Interviewer: The starting design is an 83-residue minibinder against a DUF4325 domain-containing protein from Candidatus Altarchaeales.

Target: MKEINVSIFQILKRDIGGYRHEIQYIRNTIEEKMQSAKENVKVINVDFKEITLVTHSFADEIFSVKEGFEKQNKKVEFINMNDDVRKMIEIIHRRRPYILKNREEAISKHTYPDADKIIRVVAN

Starting binder: MTKDEIWEKNYEKNRPYLESFERFMDRVMDTYFPKKKDPELEEKFQEQFAKRYKKMIEILKSEDGKVKETYEKGIKALLKVLQ

Modelled complex:
């Protein structure tokens, strides 16, 4: 059985998964390793060794990566998660139907300070 | 109540603060740093983000479980990095 291992820490060079665009690097690495394998890859191990924390949005995106490859009949395993990472992954898993359904609604109906006002000041 | 149950309850109560903090970081990373082209400042910004986000996650484990003040101080700290 052919499997590949993808190290989040080696891709990010940091112990926290925090910036959602960084998921693009992880997806690209998975695809590159699958193509280089020359054999049909069946198992993709996403390795959280040395990752101390993931943000809410990072967990959402990495789970989206998992679901995408599972639709291609690949088995995706998250391995070596510490307790904090595991908790975030598990709660995002339970919330995914709600998150996907309400993505546009949640952005437009917030009840807390709008970061857009703050960033506008910084960007100028 | 178990520690996991406390964490989950506090997470749901404070989720908009976590999401807003992350959105702020995403906006700065997407719009400010490409124009500034200062990798050392960018790394300091991400380090401060990580520090403040970790504090909010630790608060979720406590009985108080209110991250609003830490969120507000975190935004100010991130803005201070950019000055």
């Amino acid at each position: 059985m052919k499997e590949i291992n993808v190290s989040i820490f080696q891709i990010l060079k940091r112990d926290i998964g925090g910036y959602r665009h960084e998921i693009q690097y992880i997806r690209n690495t998975i695809e590159e390793k699958m193509q280089s394998a020359k054999e049909n890859v069946k198992v993709i191990n996403v390795d959280f060794k040395e990752i101390t924390l993931v943000t809410h949005s990072f967990a959402d995106e990495i789970f989206s990566v998992k679901e995408g490859f599972e639709k291609q009949n690949k088995k995706v395993e998250f391995i070596n998660m510490n307790d904090d990472v595991r908790k975030m992954i598990e709660i995002i898993h339970r919330r995914r139907p709600y998150i996907l359904k309400n993505r546009e609604e949640a952005i437009s109906k917030h009840t807390y300070p709008d970061a857009d006002k703050i960033i506008r000041v910084v960007a100028n | 109540m178990t520690k996991d149950e406390i964490w989950e309850k506090n997470y749901e109560k404070n989720r908009p603060y976590l999401e807003s903090f992350e959105r702020f970081m995403d906006r700065v990373m997407d719009t400010y740093f490409p124009k500034k082209k200062d990798p050392e400042l960018e790394e300091k910004f991400q380090e401060q983000f990580a520090k403040r986000y970790k504090k909010m996650i630790e608060i979720l484990k406590s009985e108080d479980g209110k991250v609003k003040e830490t969120y507000e101080k975190g935004i100010k700290a991130l803005l201070k990095v950019l000055q």

How does it sit?

Designer: The structures and binding outcomes here are all computer predictions, not measurements. The binder's first helix runs from the target's Lys87 and Ile91 past His56 to Tyr19 and Ile119. Its second covers the target's Ile16, Leu53 and Thr55, and its third touches Ile118 and Val122.

Interviewer: Take R23W/T31K/F49L. Arg23 and Thr31 graze the target's Ile107 and Ile119, respectively, and Phe49 rests on its Thr55.

Designer: Predicted affinity is lower, so the start remains the running best. Trp23 packs on the target's Ile107 and Lys31 on Val122, but Leu49 has no stable partner. Losing the ring against Thr55 may outweigh those gains, though no substitution is isolated.

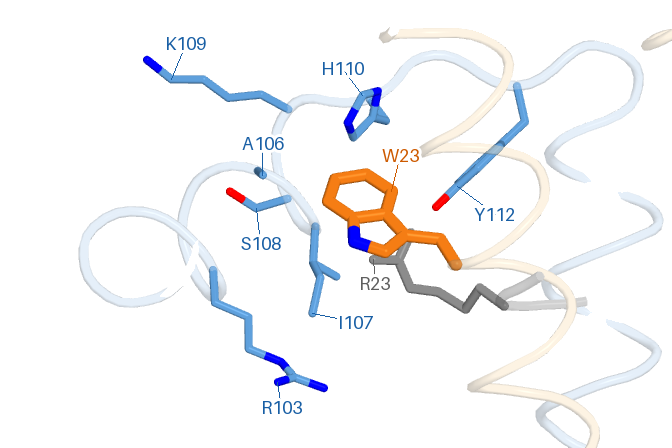
R23W near the target's Ile107 and Tyr112, with the old side chain gray, the new one orange and target residues blue. Throughout, dashed lines are the polar contacts of just the one model drawn; some don't hold up in repeat predictions, and the text doesn't count them.

Interviewer: What about Q46R? In the second helix, Gln46 hydrogen-bonds to the target's Arg14.

Designer: It is expected to help, and becomes the running best. Arg46 lies against the target's Arg14 and Tyr19 and forms a salt bridge with the target's Glu22. That bridge and the extra packing probably offset having like charges close together.

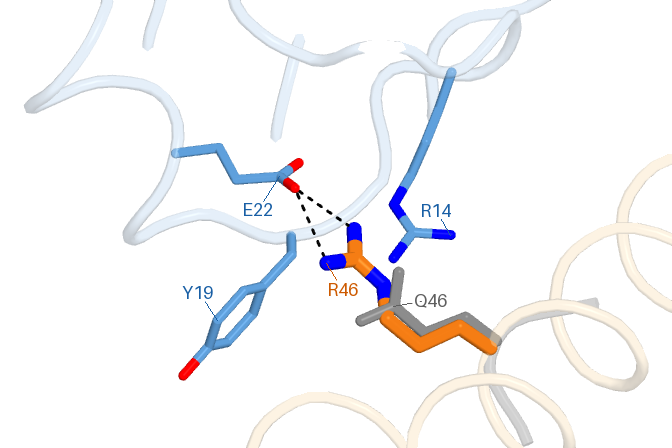
Q46R with the target's Arg14, Tyr19 and Glu22.

Interviewer: And D30E/A50V/E58K? Asp30 hydrogen-bonds to the target's Tyr19, Ala50 touches its Ile16, and Glu58 sits near its similarly charged Asp84.

Designer: The predicted effect is strongly negative. Val50 still meets the target's Ile16, but Glu30 loses the hydrogen bond and Lys58 finds no salt bridge. The longer acid may overshoot, or valine may suit the helix poorly.

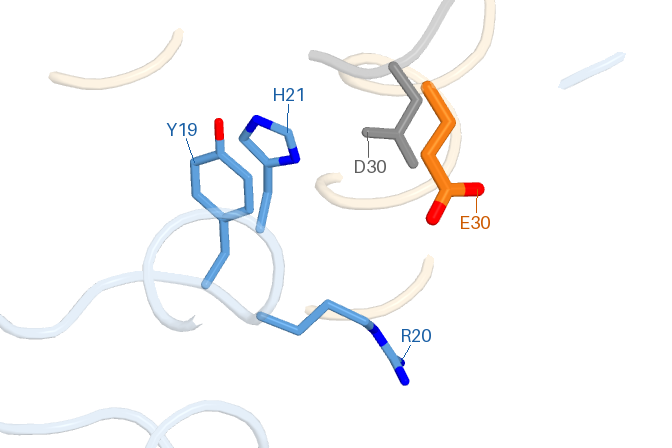
D30E with the target's Tyr19, Arg20 and His21.

Interviewer: How does Y53Q fare? The binder's Tyr53 packs on the target's Leu53 and Thr55 and hydrogen-bonds to the backbone of His56.

Designer: Predicted affinity drops. Gln53 keeps both packing partners but loses the backbone bond, suggesting that tyrosine's rigid ring places its hydroxyl where glutamine cannot substitute.

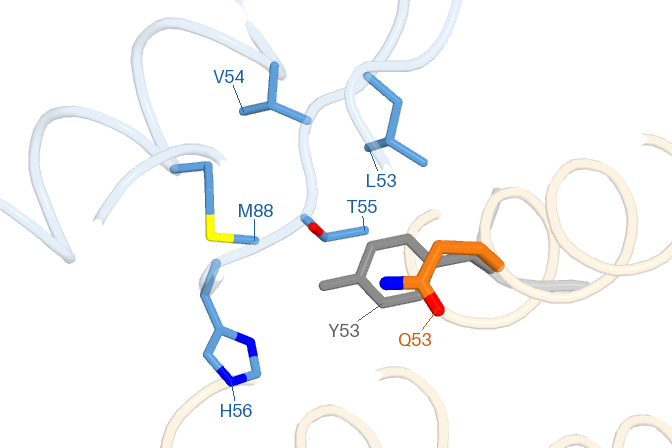
Y53Q with the target's Leu53, Thr55 and His56.

Interviewer: Consider Y11D/D26E/P34K. In the running best, Tyr11 packs on the target's Met88 and Ile91, Asp26 skims its Tyr19, Arg20 and Ser57, and Pro34 has no regular partner.

Designer: This is predicted to be advantageous and is carried forward. Asp11 hydrogen-bonds to the target's His56 and still touches Ile91. Glu26 packs on the target's Tyr19 and bonds to Ser57, plausibly thanks to its added length. Lys34 makes no lasting contact, though replacing proline could steady the helix. The credit belongs to the set.

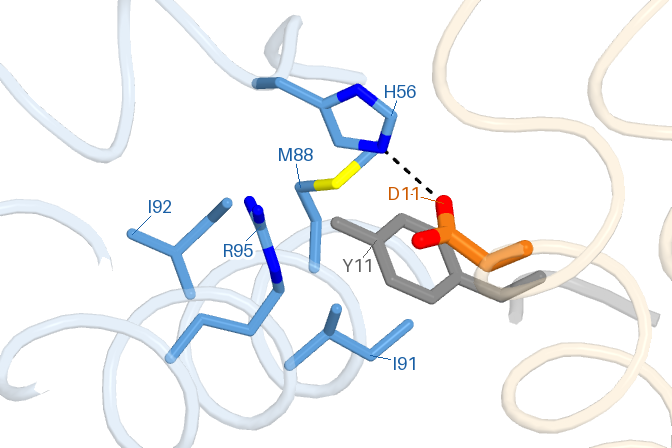
Y11D with the target's His56, Met88 and Ile91.

Interviewer: What of D4Y/R23L/R27M? Asp4 touches the target's Lys87, Arg23 brushes its Tyr112, and Arg27 pairs with its Asp116 while lying on Ile119.

Designer: Predicted affinity is about the same, so the running best stands. Tyr4 packs on the target's Asp83, Asp84 and Lys87 and hydrogen-bonds to Asp84. Leu23 sits free, and Met27 keeps only the packing. Gains and losses may cancel.

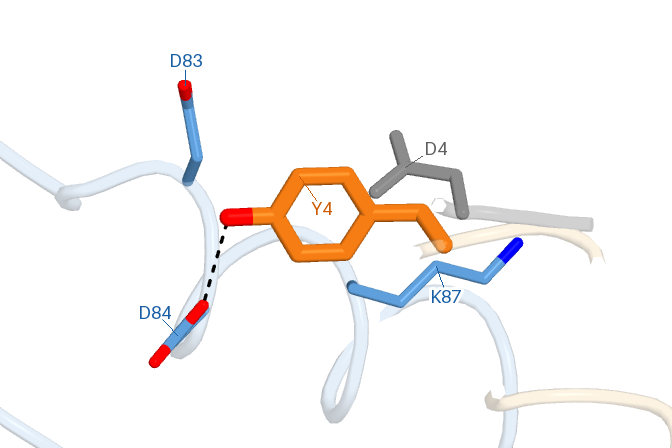
D4Y with the target's Asp83, Asp84 and Lys87.

Interviewer: Then L18I/E22R/F24N? Leu18 touches the target's His56, and Phe24 its Ile118. The binder's Glu22 packs on the target's Thr55 and His56 and hydrogen-bonds to His56 and Ser57, backbone included.

Designer: That is expected to hurt badly. Ile18 and Asn24 keep their partners, but Arg22 loses the hydrogen bonds and brings positive charge near the target's Arg20. The charge reversal is the likeliest cause, though asparagine is also a poor match for a hydrophobic surface.

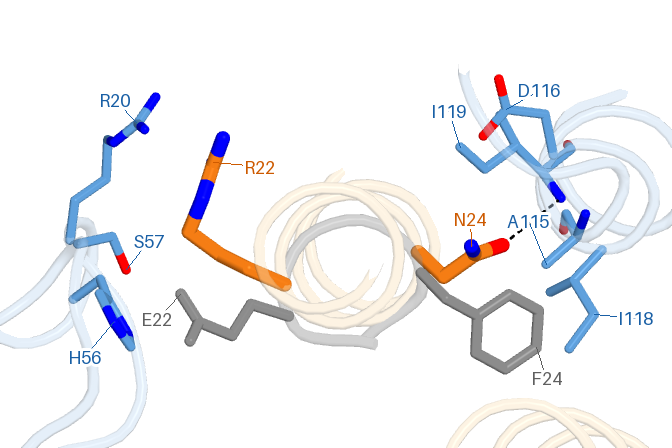
E22R and F24N with the target's Arg20, His56, Ser57 and Ile118.

Interviewer: What happens with Y53E, at the tyrosine spanning the target's Leu53, Thr55 and His56 backbone?

Designer: Predicted affinity is far lower. No reliable binding arrangement emerges, so new contacts cannot be read. Since glutamine also falls short, the ring and hydroxyl probably matter, and burying a charge may add a penalty.

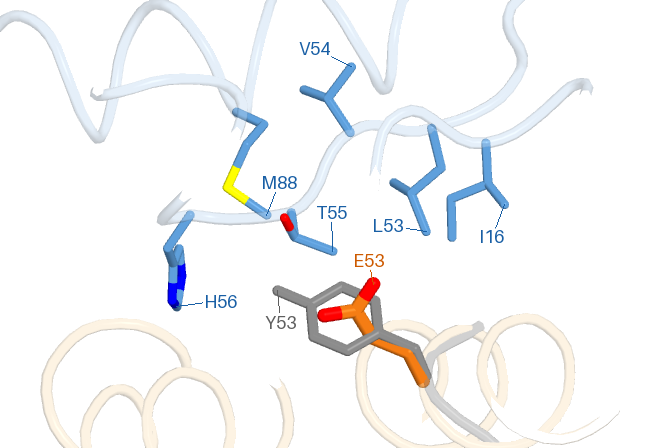
Y53E laid onto the earlier design's pose, with the target's Leu53, Thr55 and His56.

Interviewer: And F24Y/R46K/A50L? Phe24 lies on the target's Ile118, Arg46 contacts its Arg14, Tyr19 and Glu22, and Ala50 meets its Ile16.

Designer: The combination is predicted to be very damaging, and the binder's placement is too uncertain to interpret. Crowding at position 50 would fit the earlier valine variant, but neither separates that change from the others.

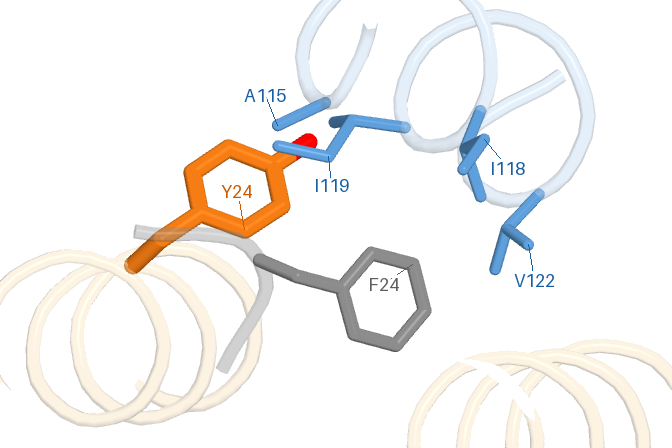
F24Y laid onto the earlier design's pose, with the target's Ile118, Ile119 and Val122.

Interviewer: How about E43L? Glu43 forms a salt bridge with the target's Arg14.

Designer: It is predicted to be tolerated, without displacing the running best. Leu43 only grazes that arginine, so the bridge seems dispensable, perhaps because water competes for it.

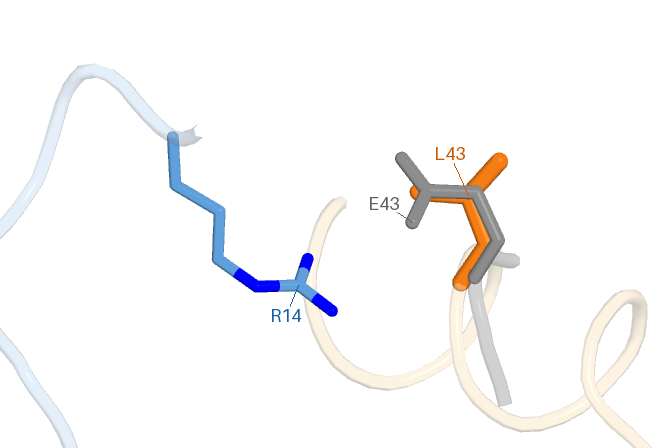
E43L with the target's Arg14.

Interviewer: And S20D, where the serine just brushes the target's Pro113?

Designer: The predicted effect is neutral, and it is not kept. Asp20 packs on the target's His110 and Thr111, while the binder's Phe24 loses Ile118. This may be an even trade.

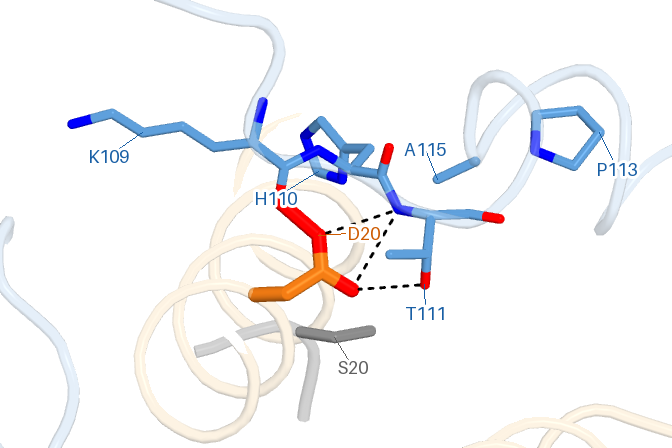
S20D with the target's His110, Thr111 and Pro113.

Interviewer: What does I57N do? The binder's Ile57 rests against the target's Leu53.

Designer: Predicted affinity hardly moves, so isoleucine stays. Asn57 keeps that contact and hydrogen-bonds to the target's Asp84, while first-helix contacts reshuffle. The new bond may only repay the cost of removing water from a polar group.

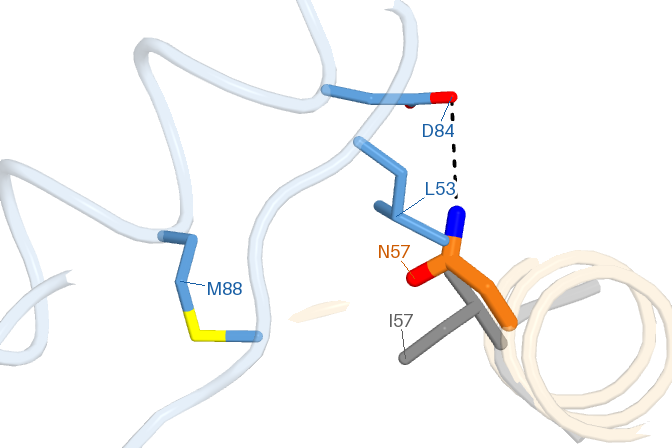
I57N with the target's Leu53, Asp84 and Met88.

Interviewer: Take W7K/E22Q/R46N. Trp7 covers the target's Asp84, Lys87 and Ile91, the binder's Glu22 bonds to His56 and Ser57, and Arg46 bridges to the target's Glu22.

Designer: Predicted affinity falls sharply. Lys7 and Asn46 hold no steady contacts. Gln22 touches the target's Thr55 and Ser57 without the hydrogen bonds, hinting that similar shape cannot replace the carboxylate. Any of these losses could contribute.

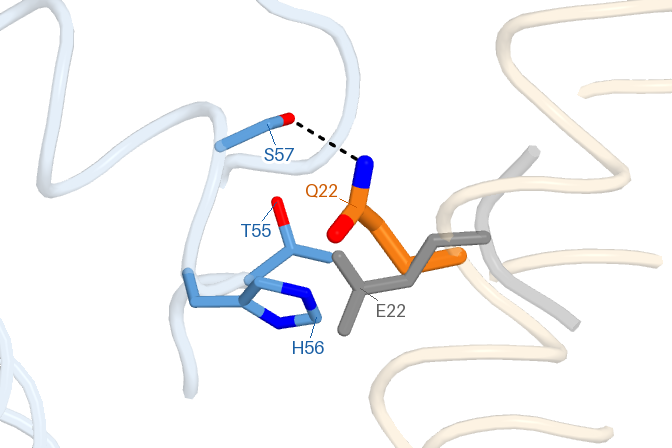
E22Q with the target's Thr55, His56 and Ser57.

Interviewer: What about E22W/F24L/F49T? That changes the same binder glutamate, plus the rings on the target's Ile118 and Thr55.

Designer: A large negative effect is predicted. Trp22 packs on the target's Ile16, Gly18 and Thr55 and bonds to the Gly18 backbone, but abandons His56 and Ser57. Leu24 shifts to the target's Ala115 and Ile119, and Thr49 disengages. The new packing apparently cannot make up for what is lost.

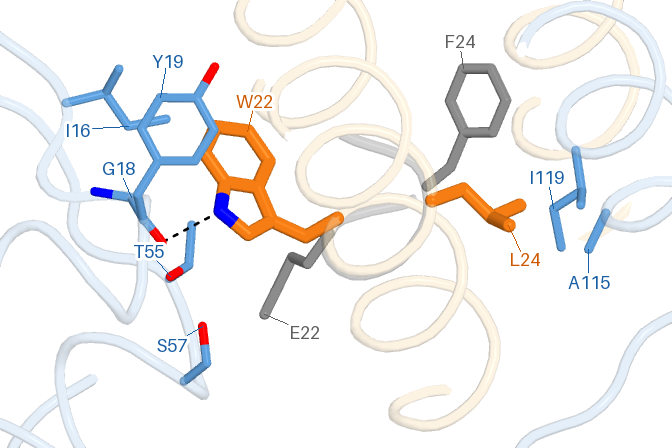
E22W and F24L with the target's Ile16, Gly18, Thr55, Ala115 and Ile119.

Interviewer: And E22T/E26D/R27K? The binder's Glu22 and Glu26 both bond to the target's Ser57, and Arg27 contacts its Asp116 and Ile119.

Designer: These are expected to hurt. Thr22 scarcely reaches the target's Thr55 and Ser57, Asp26 switches to the Arg20 backbone, and Lys27 keeps the salt bridge but not the packing. The shorter side chains at 22 and 26 probably leave Ser57 beyond bonding range.

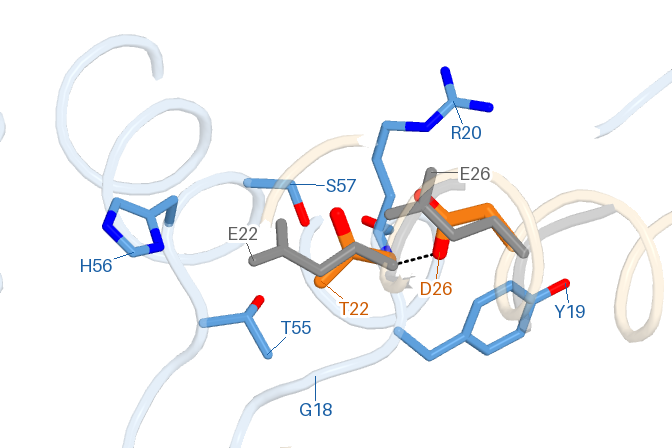
E22T and E26D with the target's Arg20, Thr55, His56 and Ser57.

Interviewer: How does E26D/R46Q/S62P come out? Glu26 contacts the target's Tyr19 and Ser57, Arg46 its Arg14, Tyr19 and Glu22, and Ser62 sits free in a loop.

Designer: Predicted affinity is much lower. Asp26 again bonds to the target's Arg20 backbone, and Gln46 contacts only Arg14. Undoing Q46R, favorable by itself, likely contributes. Pro62 makes no firm contact, so contacts cannot reveal its share.

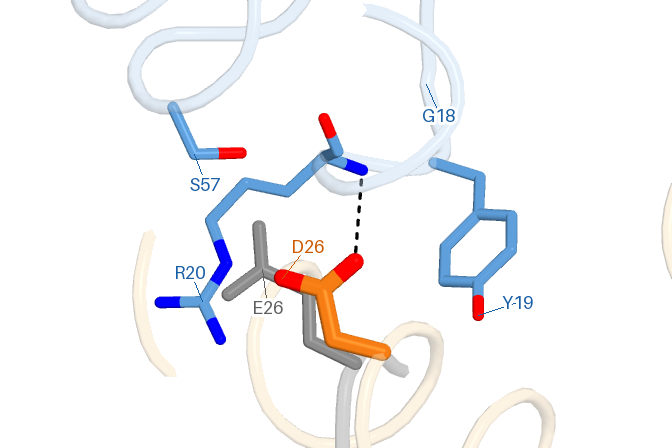
E26D with the target's Tyr19, Arg20 and Ser57.

Interviewer: Which design is best overall?

Designer: The one carrying Y11D/D26E/P34K/Q46R, whose predicted affinity is far higher than the start's, with a confidently modelled interface.

Final binder: MTKDEIWEKNDEKNRPYLESFERFMERVMDTYFKKKKDPELEEKFREQFAKRYKKMIEILKSEDGKVKETYEKGIKALLKVLQ

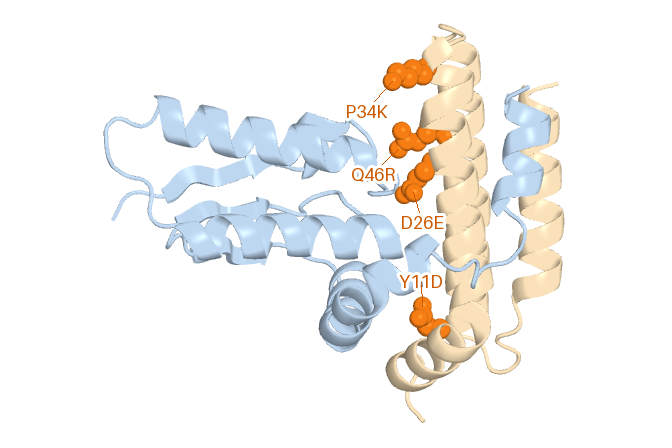
The final complex, with the target pale blue, the binder pale orange and side chains that differ from the start as orange spheres.

Interviewer: What does this target want from a binder?

Designer: The predictions favor hydrogen bonds to the target's His56 and Ser57, surrounded by packing. The clearest evidence is for binder Tyr53, which bonds to the target's backbone, and Arg46, which reaches the target's Tyr19 and Glu22. They also favor glutamate at binder position 22, although it only ever changes alongside other residues. Similarly grouped evidence supports Asp11, Glu26 and Asp30 as hydrogen-bond partners, aromatic rings at 7, 24 and 49, and a small residue at 50. Binder positions 20, 43 and 57 appear more forgiving.

The predictions argue against glutamine or glutamate at binder position 53, against giving up the carboxylate at 22, and against trading the central hydrogen bonds for extra bulk.